User: A glutamate on a helix sits at the heart of this site on YhcF, a GntR-family DNA-binding transcriptional regulator from Erysipelotrichales. The binder is an antibody Fv.

Target: MNDFHANTPIYLQVMDDIKMQIMNGTLKPGDKLPSVRELASTLEVNPNTIQRAFVELEREGFMRTERAVGRFVADNQALIDECRDKQIKKIITLFIEQMQQLGISKEEILQYLKEDDYGRINSYSELK

Starting design: VH: QVQLVQSGAEVKKPGASVKVSCKASGYKFPTYHMHWVRQAPGQGLEWMGYILALFNVAKYNEKFRGKATMTSDTSASTAYMELSSLRSDDTAVYYCARNDGDYFYLDYWGQGTTVTVSS VL: DIVMTQSPSTLSASVGDRVTITCKASQDIDNDLAWYQQKPGKAPKLLISDASSLQSGVPSRFSGSGSGTEFTLTISSLQPDDFATYFCQQSKSSPLTFGQGTKLEIK

In silico complex, binder last:
């Protein structure tokens, strides 16, 4: 998270990271988020950048503000499920396109996916 | 009930390392900063740094950069602080502490872990 | 780094006394200041945040005031349970820094 990409607005990268954590269950409905001031200090970014990210997340329905208390993950499981599904389909589409560039048939892709060795990648790290 | 429970006291020789744990319960571990604070015998409190598991970001008081390494395990709701290349002046009580969620005020503290470094 | 200087270093007082502990910051920290109480062998306990906001469960005899560079903690009527060491802490800038402490001894 500390290494923002230069080609994408920082507030979008903060939003995408938070959305990913909501979609993968690390952040659950009702969880409280750090304040704008805390997160801006932690990530070493302008507070207005964090504020913009939070406003947009609230507008999209991923967050809610409880006045004088803080900001929370919104209880909108239908939206979370829909966003997660769209993200999965996007990743699968990219994967299939790359496999097709290698000349791999759909049946061969399925055979590779049945092999247990690929299941361990998610345990260790590092895909980045 | 917010509770922070730290690992037990450690006695180490110079040059060794030690890893102190801080297990959190009663709140959403990843979304609050976990700070580490040192208190040498008869001395005041000294802020060492924090970790925020949500973004996997650690920040250090420059005095402790290279000496301390702060990590966390979200699935175990546990923060860790490792001290390397121990010296006798690393002898202290080490506290973990959570901030209150509005800013960096430390509202809940662990019981402390005494690390003693002696030849 | 912002240096926090407390006075006095040690304070002796009797039950029922009004006591005041002072904390000075080396630069303007607005009201970004906390006070902690630490009893022997125990972790610190947060008493006051934002210079004057009393934490839940803290007796009303404790109060804080100040802004900018000078802050005070006041105990309006000292009780036996109040013998402890008190620390101020600034949260305006990194690194977070504490005062050196004030030991309150009950006569």
């Amino acid at each position: 998270m500390n290494d923002f990409h230069a080609n994408t607005p920082i507030y979008l990268q903060v939003m995408d990271d938070i959305k990913m954590q909501i979609m993968n269950g690390t952040l659950k409905p009702g969880d409280k988020l750090p304040s704008v001031r805390e997160l801006a200090s932690t990530l070493e970014v302008n507070p207005n950048t964090i504020q913009r990210a939070f406003v947009e997340l609230e507008r999209e329905g991923f967050m809610r503000t409880e006045r004088a208390v803080g900001r929370f993950v919104a209880d909108n499981q239908a939206l979370i499920d829909e966003c997660r599904d769209k993200q999965i389909k996007k990743i699968i589409t990219l994967f299939i396109e790359q496999m097709q560039q290698l000349g791999i048939s759909k049946e061969e892709i399925l055979q590779y996916l049945k092999e247990d060795d690929y299941g361990r990648i998610n345990s260790y790290s590092e895909l980045k | 009930q917010v509770q922070l429970v730290q690992s037990g006291a450690e006695v180490k020789k110079p040059g060794a390392s030690v890893k102190v744990s801080c297990k959190a319960s009663g709140y959403k571990f990843p979304t609050y900063h976990m700070h580490w604070v040192r208190q040498a015998p008869g001395q005041g409190l000294e802020w060492m740094g924090y970790i925020l598991a949500l973004f996997n970001v650690a920040k250090y008081n420059e005095k402790f950069r290279g000496k301390a390494t702060m990590t966390s395990d979200t699935s175990a709701s546990t923060a860790y602080m490792e001290l390397s290349s121990l010296r006798s002046d690393d002898t202290a009580v080490y506290y973990c502490a959570r901030n209150d969620g509005d800013y960096f005020y430390l509202d809940y503290w662990g019981q402390g872990t005494t690390v003693t470094v002696s030849s | 780094d912002i240096v926090m200087t407390q006075s006095p270093s040690t304070l002796s007082a009797s039950v029922g006394d009004r006591v005041t502990i002072t904390c000075k910051a080396s630069q303007d920290i607005d009201n970004d200041l906390a006070w902690y109480q630490q009893k022997p062998g125990k972790a610190p306990k947060l008493l006051i945040s934002d210079a004057s906001s009393l934490q839940s469960g803290v007796p009303s005899r404790f109060s804080g005031s100040g802004s900018g560079t000078e802050f005070t903690l006041t105990i309006s009527s000292l009780q036996p349970d109040d013998f402890a060491t008190y620390f101020c802490q600034q949260s305006k800038s990194s690194p977070l820094t504490f005062g050196q402490g004030t030991k309150l001894e009950i006569k």

Model: All the structures and binding changes here are computed, not measured. H: and L: mark the antibody's heavy and light chains, each numbered sequentially. Target residues, like that glutamate, Glu38, have no prefix.

User: With H:Asn99Asp, is binding tightened or loosened?

Model: Greatly tightened, the predictions say, and the edit is kept. In CDR-H3, asparagine hydrogen-bonds to Glu38, whereas aspartate sets a like charge beside it, normally a penalty. However, H:His33 gains a hydrogen bond to Glu38 and packing against Thr42, while a few other contacts lapse. The benefit may come through that histidine.

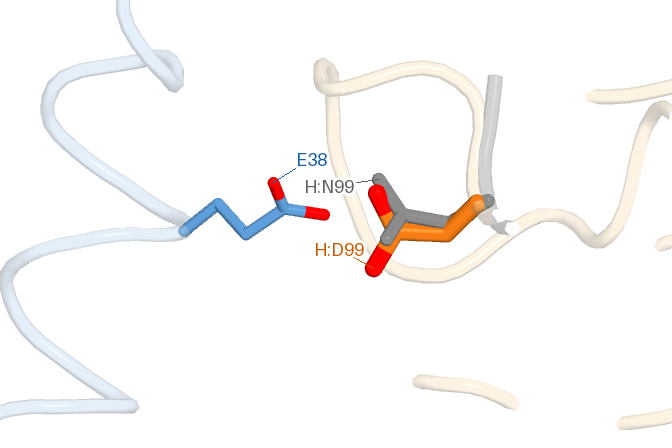
H:Asn99Asp beside Glu38, with the old side chain gray, the new one orange and target residues blue. Dashes in these pictures mark polar contacts in a single prediction; the text counts only contacts that most of the models share.

User: Claim: H:His33Phe binds better than the best design so far. Agree or disagree?

Model: Disagree; it is predicted to bind far worse. This CDR-H1 histidine rests against Glu38 and Thr42 and hydrogen-bonds to both. With phenylalanine the antibody cannot be placed reliably, perhaps because the new ring lacks the nitrogens for those bonds.

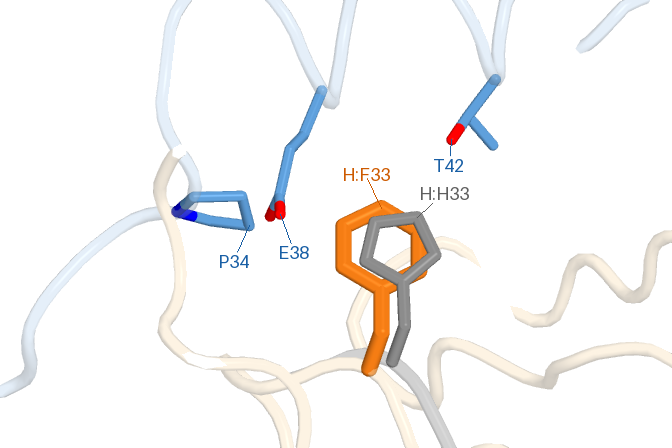
H:His33Phe with Pro34, Glu38 and Thr42.

User: How does H:Phe104Gln stack up against the best design so far?

Model: Behind it in predicted binding. The CDR-H3 phenylalanine lies against Glu38 and Ser41, and its backbone hydrogen-bonds to Glu38. Glutamine retains only the Glu38 packing, and nearby contacts shift. A flat ring probably covers this helix better than a flexible polar chain.

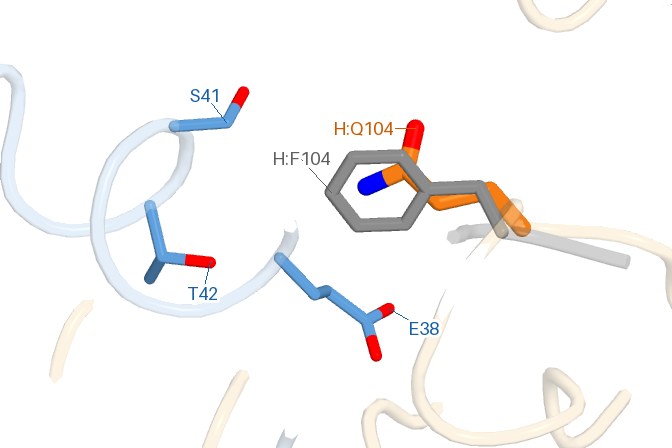
H:Phe104Gln with Glu38, Ser41 and Thr42.

User: Is H:His33Arg worth synthesizing for tighter binding?

Model: No, it is expected to bind much worse. Histidine's bonds to Glu38 and Thr42 give way to an uncertain binding arrangement. Arginine could pair with glutamate, but may be too long for this spot.

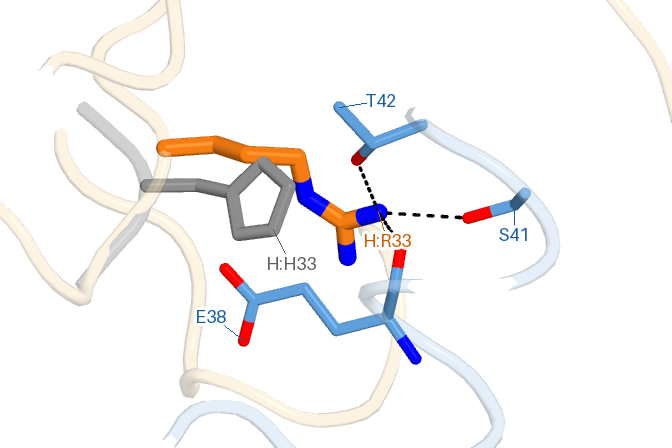
H:His33Arg with Glu38, Ser41 and Thr42.

User: Tell me whether H:Lys59Tyr gains or loses affinity.

Model: It loses a great deal of predicted affinity. The CDR-H2 lysine forms a salt bridge with Glu44 and a hydrogen bond to the Ser41 backbone. Tyrosine yields no dependable structure of the complex; either the missing charge or the added bulk could be responsible.

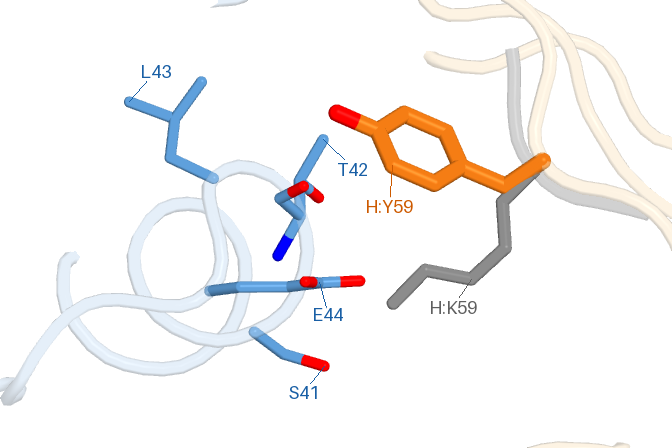
H:Lys59Tyr, overlaid on the earlier design's pose, with Ser41, Thr42, Leu43 and Glu44.

User: Does H:Tyr103Lys improve affinity?

Model: Yes, computed affinity improves, and the edit joins H:Asn99Asp. Tyrosine leans on Arg37 and Glu38 from CDR-H3. Lysine still lies along Arg37, despite their like charges, and its backbone hydrogen-bonds to Glu38. The backbones of H:Asp102 and L:Ser91 also gain bonds to Glu38 and Arg37, respectively. Better seating of the loops may outweigh the repulsion.

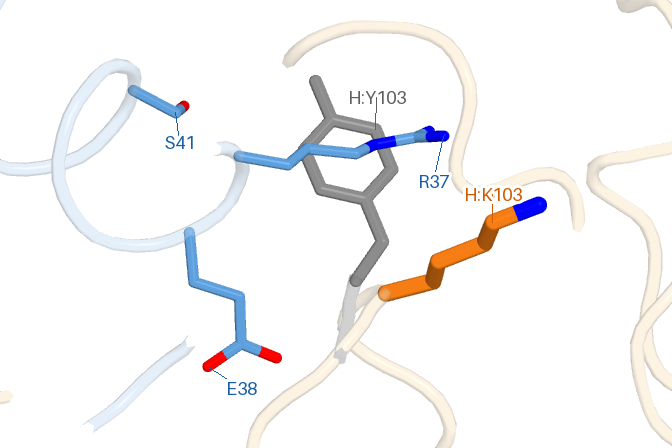
H:Tyr103Lys with Arg37, Glu38 and Ser41.

User: Does H:Phe55Arg tighten or loosen binding?

Model: It loosens it sharply, by the look of the prediction. This CDR-H2 phenylalanine nestles among Met1, Asp17, Ile18, Leu39 and Leu43. With arginine, no convincing fit emerges, plausibly because burying a charge in a mostly hydrophobic pocket is costly.

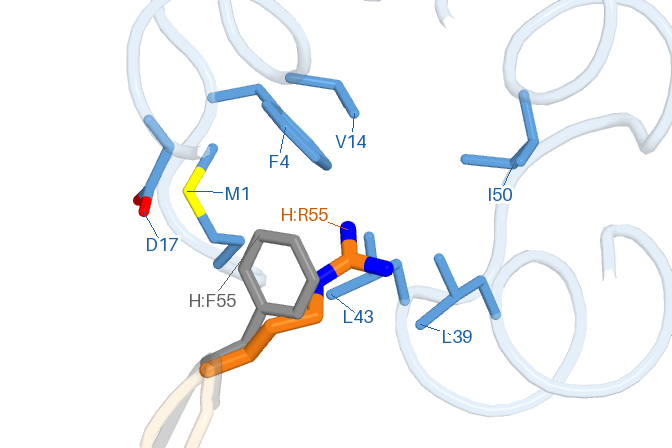
H:Phe55Arg, overlaid on the earlier design's pose, with Met1, Phe4, Val14, Asp17, Leu39, Leu43 and Ile50.

User: Claim: H:Tyr32Phe makes a better binder. Agree or disagree?

Model: Disagree; modelled binding is about equal, so tyrosine stays. It only grazes Lys32 from CDR-H1, and phenylalanine makes no consistent contact, suggesting that the hydroxyl contributes little.

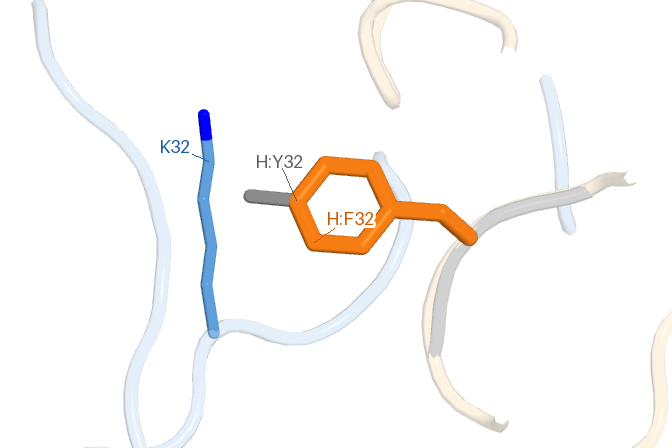
H:Tyr32Phe with the target's Lys32.

User: Where does H:Pro30His stand against the best design so far?

Model: Ahead of it in predicted binding, so the edit is carried forward. Proline has no lasting contact with the target, while histidine hydrogen-bonds to Gln21 and rests on Thr26. H:His33 also picks up packing against Pro34. The gain seems to come from widening the footprint of CDR-H1.

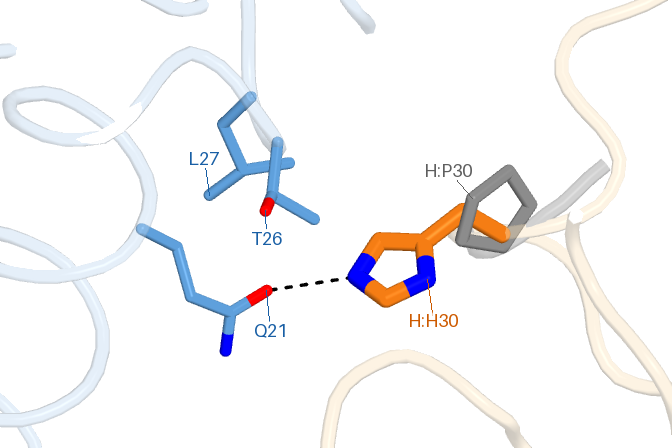
H:Pro30His with Gln21, Thr26 and Leu27.

User: Would H:His30Ile be worth making for tighter binding?

Model: Probably not; computed binding looks unchanged, and histidine stays. Isoleucine gives up the Gln21 bond but touches Leu27 as well as Thr26. Hydrophobic packing apparently makes up for the polar contact.

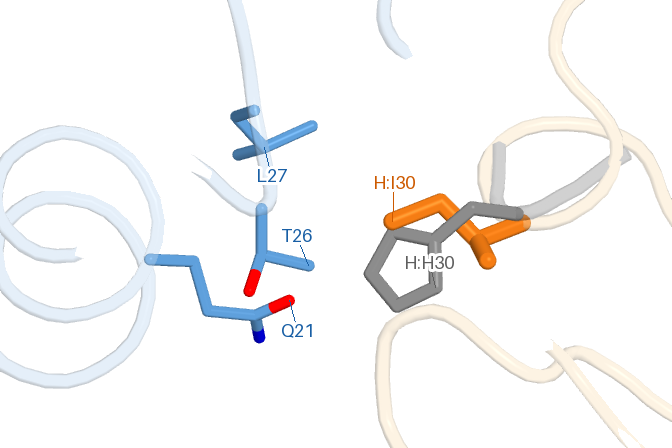
H:His30Ile with Gln21, Thr26 and Leu27.

User: Does H:Phe55Ile gain or lose affinity?

Model: It is predicted to lose affinity. Isoleucine keeps contact with Met1, Leu39 and Leu43 and adds Thr42, but loses Asp17, Ile18 and a backbone hydrogen bond with Met1. Together with the arginine trial, this suggests the pocket needs both hydrophobicity and the ring's reach.

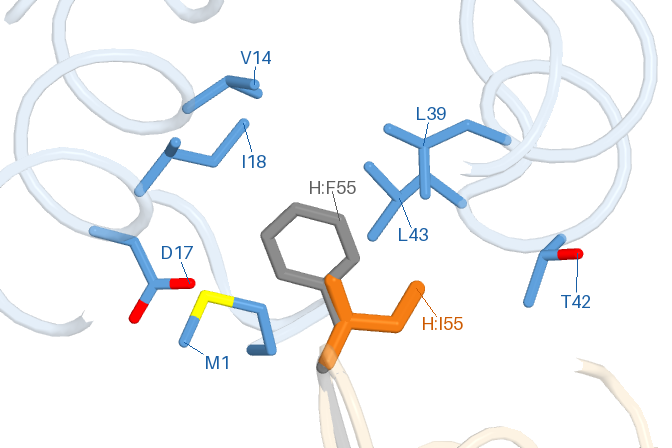
H:Phe55Ile with Met1, Val14, Asp17, Ile18, Leu39, Thr42 and Leu43.

User: Is affinity improved by H:Asp99Tyr?

Model: No, modelled affinity drops steeply. Tyrosine replaces the like charge near Glu38 with packing, but H:Gly101 loses its backbone bond with Ser35 and H:His33 comes away from Pro34. The ring may crowd the loop. Since the similarly sized asparagine also trails aspartate, charge probably matters too, though the contacts do not settle why.

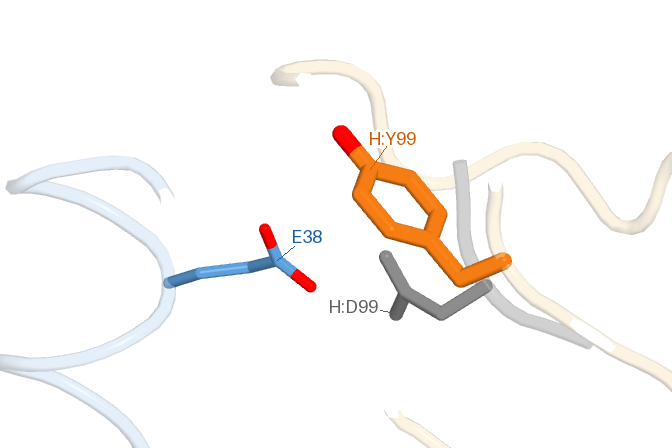
H:Asp99Tyr with Glu38.

User: With L:Lys92Tyr, is binding tighter or looser?

Model: Seemingly neither, as predicted, so lysine stays. Either side chain merely brushes Arg37 from CDR-L3, probably too lightly to matter.

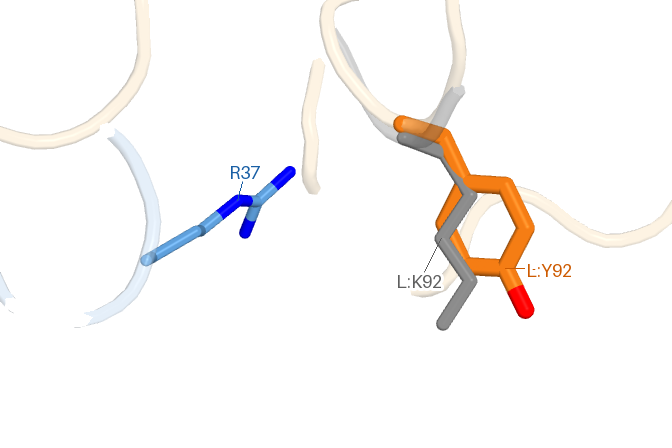
L:Lys92Tyr with Arg37.

User: Claim: H:His33Lys beats the best design so far. Agree or disagree?

Model: Disagree; predicted binding is far worse. Lysine forms a salt bridge with Glu38 but gives up the Thr42 hydrogen bond and the packing against Pro34 and Glu38. H:Leu52 also loses Pro34. Given phenylalanine and arginine too, this position appears to need a compact ring that can bond to two partners.

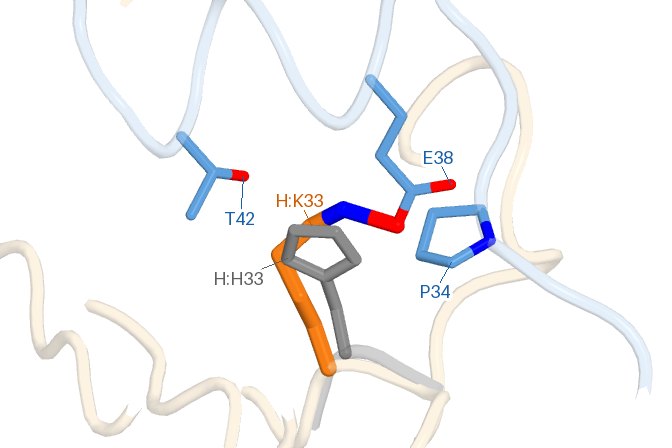
H:His33Lys with Pro34, Glu38 and Thr42.

User: Which design is best overall?

Model: The one combining H:Asn99Asp, H:Tyr103Lys and H:Pro30His. It is predicted to bind far better than the start, with a confidently modelled interface.

Final design: VH: QVQLVQSGAEVKKPGASVKVSCKASGYKFHTYHMHWVRQAPGQGLEWMGYILALFNVAKYNEKFRGKATMTSDTSASTAYMELSSLRSDDTAVYYCARDDGDKFYLDYWGQGTTVTVSS VL: DIVMTQSPSTLSASVGDRVTITCKASQDIDNDLAWYQQKPGKAPKLLISDASSLQSGVPSRFSGSGSGTEFTLTISSLQPDDFATYFCQQSKSSPLTFGQGTKLEIK

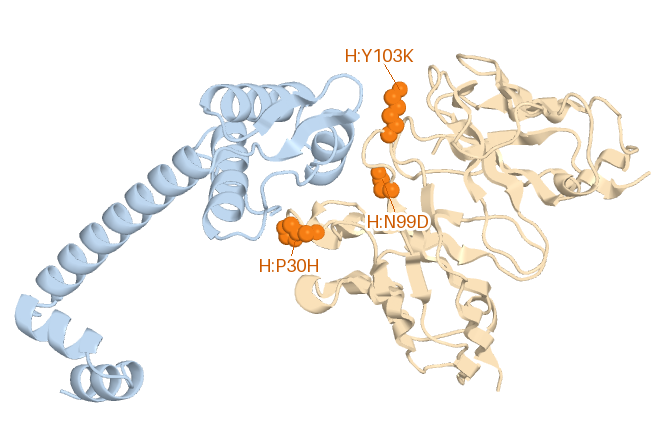
The whole final complex, with the target pale blue, the binder pale orange and side chains that differ from the start as orange spheres.

User: What does this target want from a binder?

Model: The predictions favor an interface built on H:His33, bridging Glu38 and Thr42, and on two aromatic rings: H:Phe55 in the hydrophobic pocket and H:Phe104 against Glu38 and Ser41. They prefer aspartate at H:99 and lysine at H:103, despite neighboring like charges, and lysine over tyrosine at H:59, by the Ser41 backbone. At H:30, histidine and isoleucine both reach Thr26 and serve about equally, while the edits at H:32 and L:92 make little difference.

They argue against replacing H:His33, even to gain a salt bridge, against a charged or smaller side chain at H:55, and against a bulky ring at H:99.